The starting design is a 66-residue helical minibinder directed at the cold shock-like protein CspE from Alphaproteobacteria. All structures and effects described here are predictions, and none rests on a binding measurement.

Target: MPIWGEGPTSMSDTSEVNSEEGVRTSAVVKWFNPIKGYGFVQPDDETGDAFVHVSVLEAAGHRDLPDGAIVDCEISDGAKGPTVTTIFSVTEPEGGSELAEQAEPDGPLIEGVVKFFDPNKGYGFIVPDDGGPDIFISGRVVASGGLRSLEPETKVKVGTQKGDKGPLAVVVELI

Starting design: SNYYAEIYKKKLIKFYPEFREYFEEKGISFEEFIEDLNKMSAAQLRELYLQKKAELKAYKFEKRLQ

The predicted pose of the binder on its target:
Amino acid sequence: MPIWGEGPTSMSDTSEVNSEEGVRTSAVVKWFNPIKGYGFVQPDDETGDAFVHVSVLEAAGHRDLPDGAIVDCEISDGAKGPTVTTIFSVTEPEGGSELAEQAEPDGPLIEGVVKFFDPNKGYGFIVPDDGGPDIFISGRVVASGGLRSLEPETKVKVGTQKGDKGPLAVVVELI
Amino acid sequence: SNYYAEIYKKKLIKFYPEFREYFEEKGISFEEFIEDLNKMSAAQLRELYLQKKAELKAYKFEKRLQ
């Protein structure tokens, strides 16, 4: 069982000074927290769980991972245990993906202004410039945009999907 | 739809007693949590559920390290 003495305190800094050749393997996503910027995968070869940092996902074109997804990856021994160093591909979990299909906006990004974002509750709303209904945005989507929070009245571009009570943000960028 | 809204609402409600300390640290009472959920659509509830599931898994992992 890999041992992590604390949660991640530096997401951009790695102490893997003793890494040699990584092992290419298939692993199942155990969980990933895009707000904290890390999670774990379980390799198919029954070795212990391997840590994955969001920067490795970003290098592969992903910002989040659904539970149960299959990753083709390279895992090396790090100072604090097995660590994913490279992701080559992500395959949706059995029964379809809850996250991947909702990561693509229905159309071009639209401009809006943050109404509020409450990081403790984990959501907020954006007022679109075109006068449409308020757009719901989760902390997951804010984190996937590389942001920790959104202040009221901040100008943003958002990608949306239709919701039953109005649009749902799936991507956000600062203007 | 109302059917999926109730599914995700039930999933979210179950998180509160299981992770009471987490919600109390964030200043969210059970009554406030329920009130917010009751105002949400099915799509909003699903998104919040995915959000909270990820947060609570990291919280549980970090608590074990302490």

Most of the interface comes from the binder's fourth helix. Its early turns meet target F136 and the stretch from S138 to R140, and its far end lies on the aromatic target residues W31, Y38 and F40. Nearer the second and third helices, binder K26, I28, E32 and D36 contact the target loop bearing N120 and K121. Mutations always refer to the binder, and each round is compared with the current lead, initially this design.

Carrying Q51K, the binder is predicted to attach far less firmly. Q51, in the fourth helix, packs against target G139 and R140 and hydrogen bonds to their backbone, whereas the lysine variant has no reliable pose. A positive charge beside R140 may be poorly tolerated.

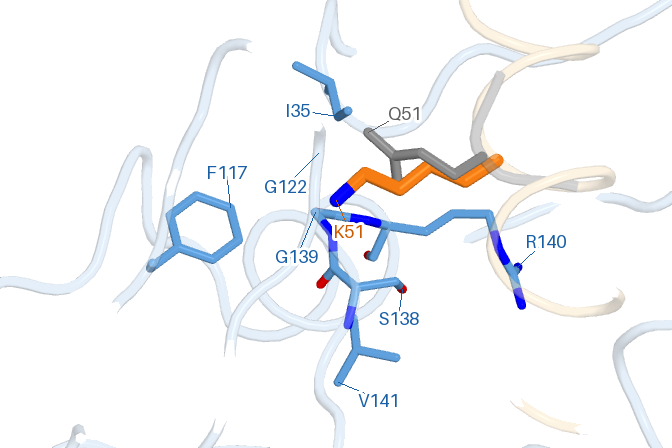
Q51K laid onto the earlier pose near target G139 and R140, with the old side chain gray, the new one orange and target residues blue. Each close-up shows one of several predicted models, with close polar atoms joined by dashes; the discussion ignores those that don't recur across predictions.

Modelling E32Y suggests much poorer binding. E32, in the third helix, forms a salt bridge with target K121 that neutral tyrosine cannot keep. The variant cannot be placed with confidence, so that explanation is tentative.

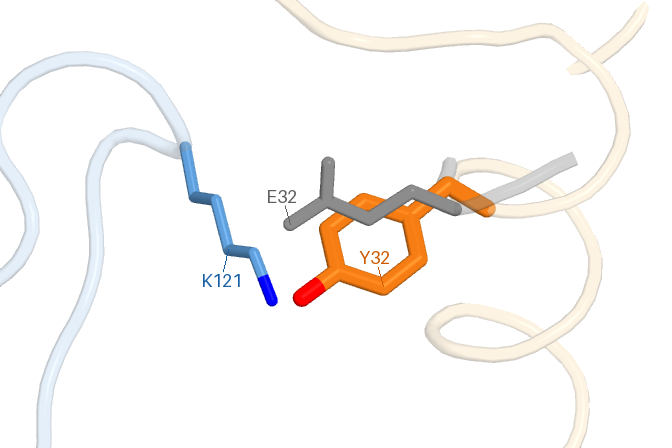
E32Y beside target K121.

If K26L+Q51D is introduced, binding is expected to weaken. L26, in the second helix, keeps the packing on target N120 and adds a backbone hydrogen bond. The shorter D51 loses glutamine's hydrogen bonds and only grazes the target, while binder E47 loses its salt bridge to target R140. The losses point toward position 51, although the mutations are not separated.

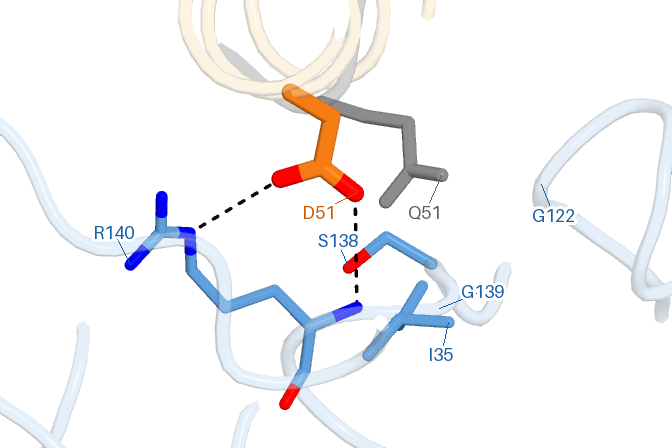
Q51D with target G122, G139 and R140.

With Q51F+K57R in place, predicted binding rises sharply, and this variant becomes the current lead. F51 trades hydrogen bonds for packing on target I35, G122 and G139, where the glycines plausibly leave room for a flat ring. R57, further along the helix, retains lysine's packing on target W31 and salt bridge to D67. Binder K53 also gains a salt bridge to target E98. Contacts change more at 51 than at 57, but the gain belongs to the pair.

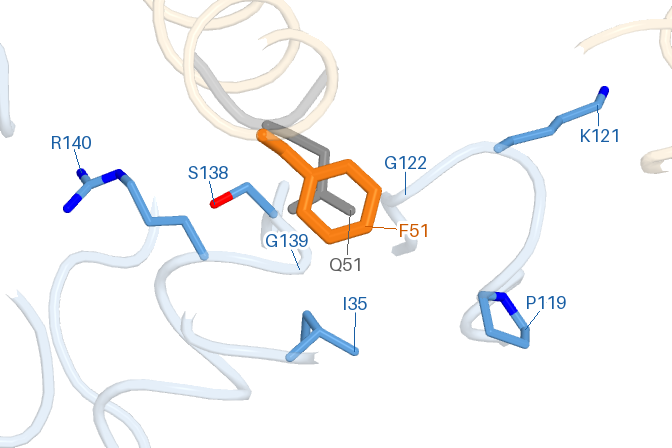
Q51F with target I35, G122 and G139.

Carrying E47Y, the binder is expected to hold far less firmly. E47, a turn before F51, hydrogen bonds to target S138, packs on L168 and forms a salt bridge with R140. Tyrosine removes the charge and adds bulk, either of which may explain why no dependable pose emerges.

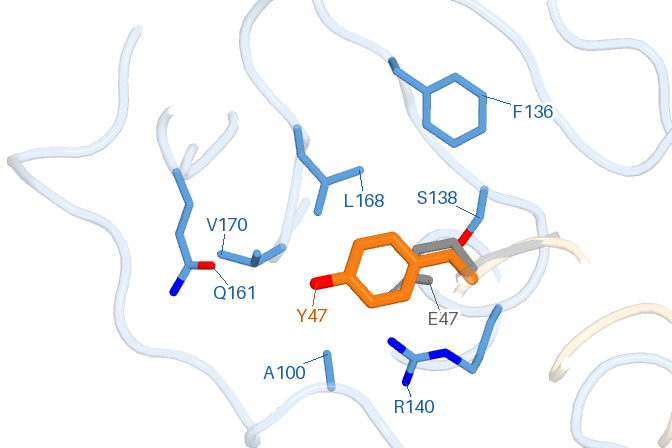
E47Y laid onto the earlier pose near target S138, R140 and L168.

The model of R46Y suggests essentially unchanged binding, so the current lead stands. Early in the fourth helix, tyrosine packs on target E98 and hydrogen bonds to its backbone, just as arginine does. A positive charge appears unnecessary here.

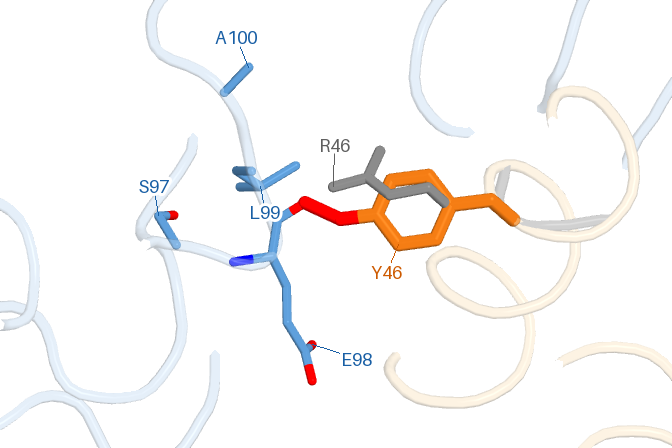
R46Y beside target E98 and L99.

If F51A is introduced, predicted binding weakens greatly. Alanine gives up the packing on target I35, G122 and G139 and makes only glancing contact with S138 and R140. This single mutation shows that the current lead depends on the ring, probably because it fills space that a methyl group cannot.

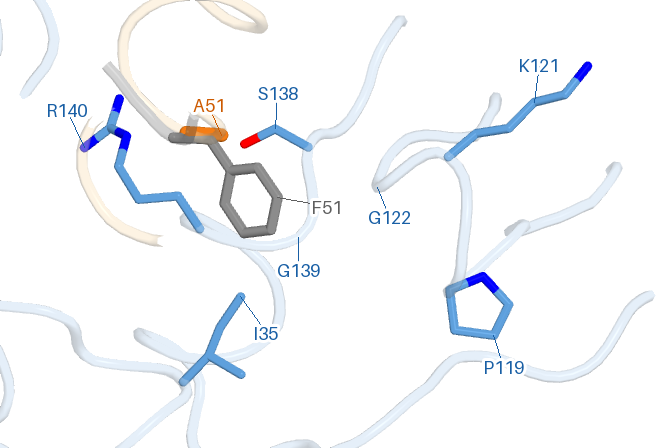
F51A with target I35, G122, S138, G139 and R140.

With E47D+A54Y in place, computed binding falls steeply. D47 keeps the bonds to target S138 and R140 but no longer reaches L168. Midway along the helix, Y54 packs on target F32, N33 and P34 but loses the backbone hydrogen bond that A54 makes to N33. Either the shorter acid or the bulkier ring could be responsible.

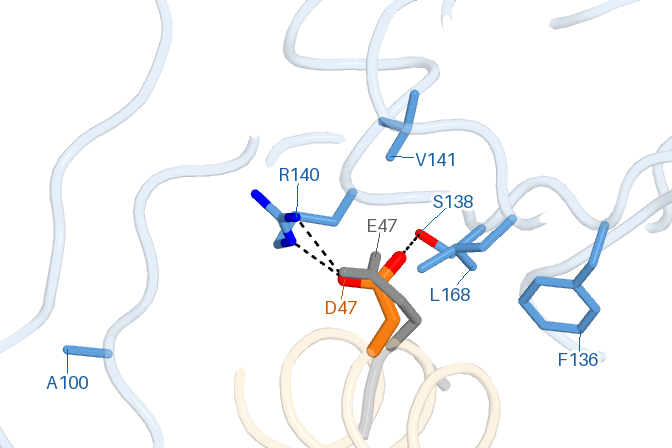
E47D with target S138, R140 and L168.

Carrying R46G+F61Y, the binder is predicted to grip much less firmly. G46 loses the contacts with target E98, and glycine also tends to destabilize helices. Near the end of the helix, Y61 packs on target W31, Y38 and F40 as phenylalanine does. Position 46 is the likelier cause, though this round alone cannot establish it.

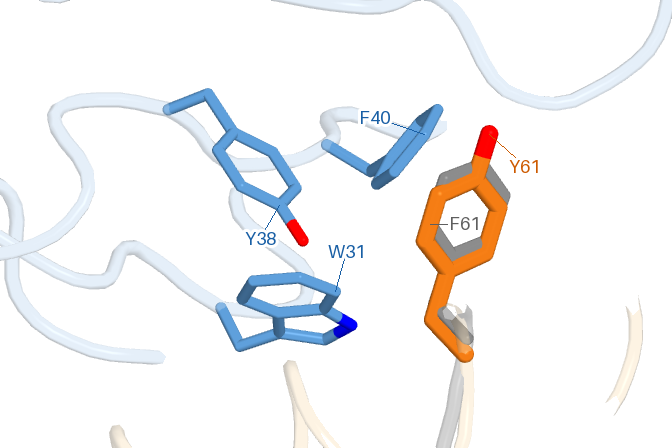
F61Y with target W31, Y38 and F40.

Modelling E32Y+F51L suggests poorer binding. Y32 replaces the salt bridge to target K121 with a hydrogen bond, and binder I28 loses its packing on that lysine. L51 still covers target I35, G122 and G139 and also touches R140. Since E32Y alone is unfavorable in the starting design, the decline need not come from leucine.

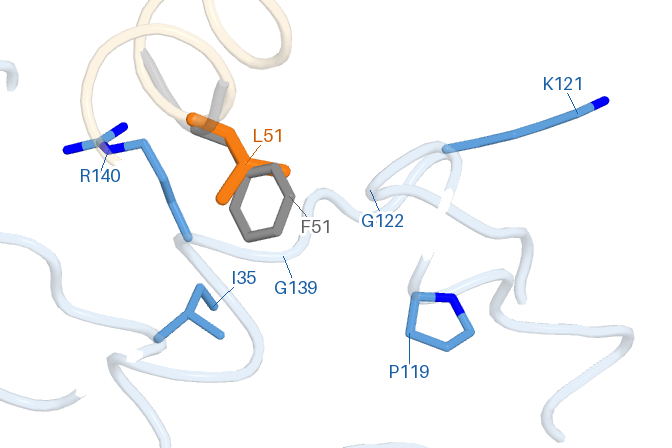
F51L with target I35, G122, G139 and R140.

If A58S is introduced, binding is expected to improve, and the variant becomes the current lead. A58, late in the fourth helix, packs on target W31, N33 and K36. Serine keeps the first two contacts, exchanges K36 for Y38 and hydrogen bonds to N33. Its hydroxyl appears to supply a polar partner while adding little bulk.

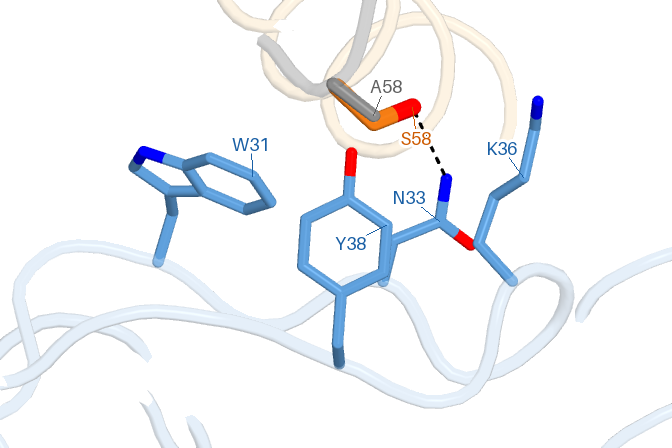
A58S with target W31, N33, K36 and Y38.

With Y22V+S58K in place, predicted binding drops sharply. Y22, in the second helix, only brushes target N120, and neither V22 nor K58 holds a lasting contact. The pose shifts, separating binder F51 from target I35 and breaking the bonds from binder K53 to target D67 and from binder A54 to target N33. Lysine is probably too long for position 58, although V22 may contribute.

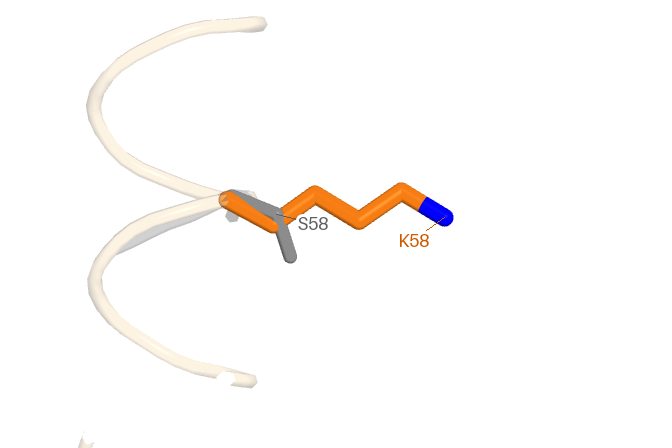
S58K, with the earlier binder laid onto the new pose and no target residues drawn.

Carrying K53R, the binder is predicted to attach more firmly, making this the current lead. Both side chains reach from the middle of the fourth helix to form salt bridges with target D67 and E98. Arginine's broad guanidinium group may span the two acids better, though the unchanged partners leave this uncertain. Binder S58 also gains a hydrogen bond to target Y38 while losing its packing on W31 and N33.

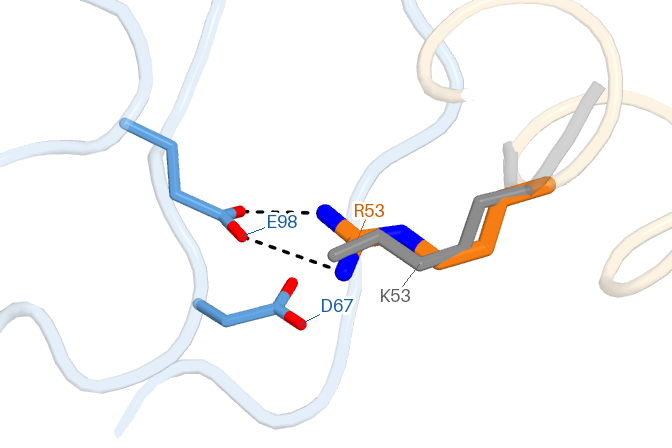
K53R with target D67 and E98.

The model of K39V suggests about the same binding, and the mutation is not kept. Lysine and valine at this third-helix position both only skim target K165, so there is little contact to gain or lose.

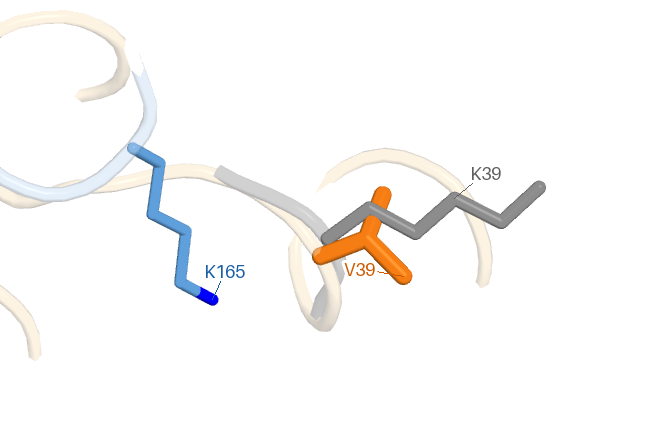
K39V beside target K165.

If K14R+Q44M is introduced, predicted binding stays about the same, and neither mutation is retained. Position 14, in the first helix, has no persistent target contact with either residue. At the start of the fourth helix, M44 extends glutamine's packing on target F136 to K165 and G166, without evident benefit.

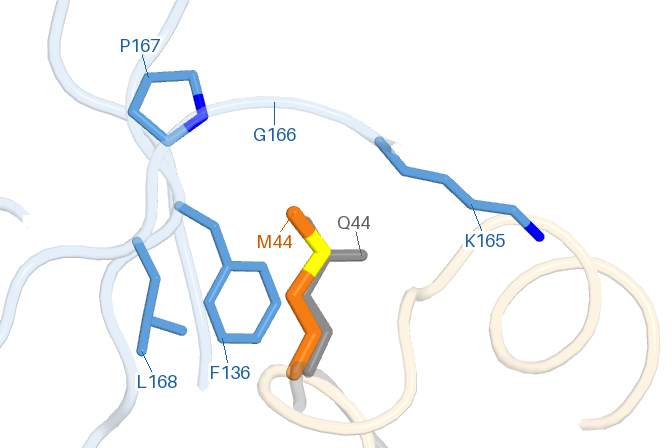
Q44M with target F136, K165 and G166.

With F61Y in place, computed binding stays level, leaving the current lead unchanged. Either ring packs on target W31, Y38 and F40, and a new hydrogen bond from binder E55 to target N33 brings no clear advantage. This tolerance, though seen in a later design, supports R46G as the cause of the decline with R46G+F61Y.

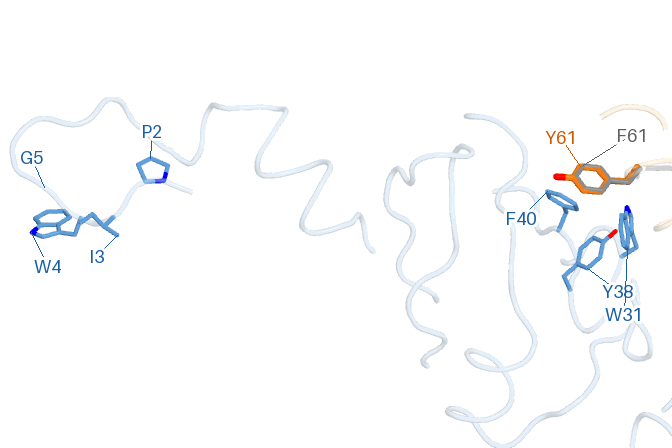
F61Y with target W4, W31, Y38 and F40.

Carrying E62L, the binder is expected to attach far less firmly. E62, near the binder's C-terminus, forms a salt bridge with target K36 and a hydrogen bond with Y38. Leucine can make neither and has no stable contact, and binder S58 also loses its bond to Y38. The acid appears to secure this end of the helix.

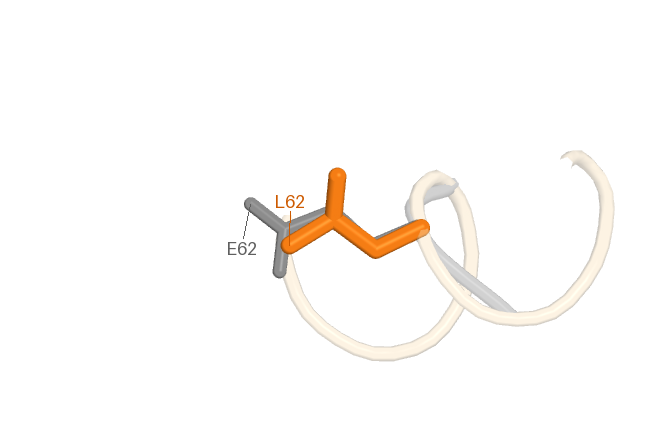
E62L, with the earlier binder laid onto the new pose and no target residues drawn.

The best design carries Q51F+K53R+K57R+A58S. Its interface is modelled with confidence, and its predicted binding is far better than that of the starting design.

Final design: SNYYAEIYKKKLIKFYPEFREYFEEKGISFEEFIEDLNKMSAAQLRELYLFKRAELRSYKFEKRLQ

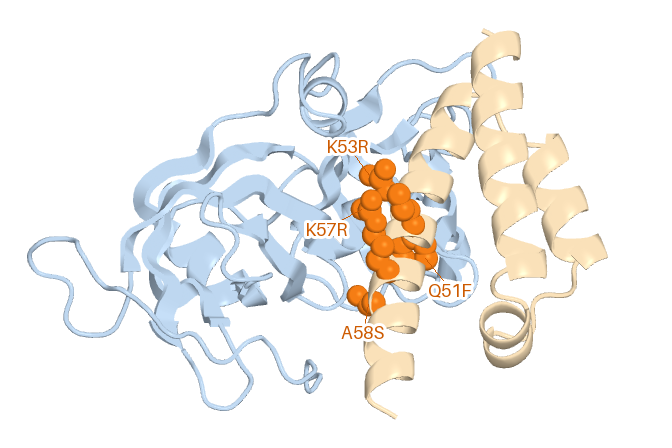
The final complex, with the target pale blue, the binder pale orange and side chains that differ from the start as orange spheres.

Against this target, the predictions favor a helix with a large hydrophobic side chain at 51, phenylalanine in the best design, covering target I35, G122 and G139. They favor glutamates at binder positions 32, 47 and 62, paired with target K121, R140 and K36 respectively, and arginine at 53 between target D67 and E98. The best design also has arginine at 57, whose separate benefit is untested, and keeps alanine at 54. Serine is preferred at 58 beside target N33 and Y38, while phenylalanine or tyrosine suits 61 on the aromatic patch, and arginine or tyrosine suits 46.

The predictions disfavor alanine or lysine at 51 and replacing the three glutamates with bulky neutral residues. Less certainly, because these come from paired mutations, they argue against aspartate at 51, glycine at 46 and large side chains at 54 or 58.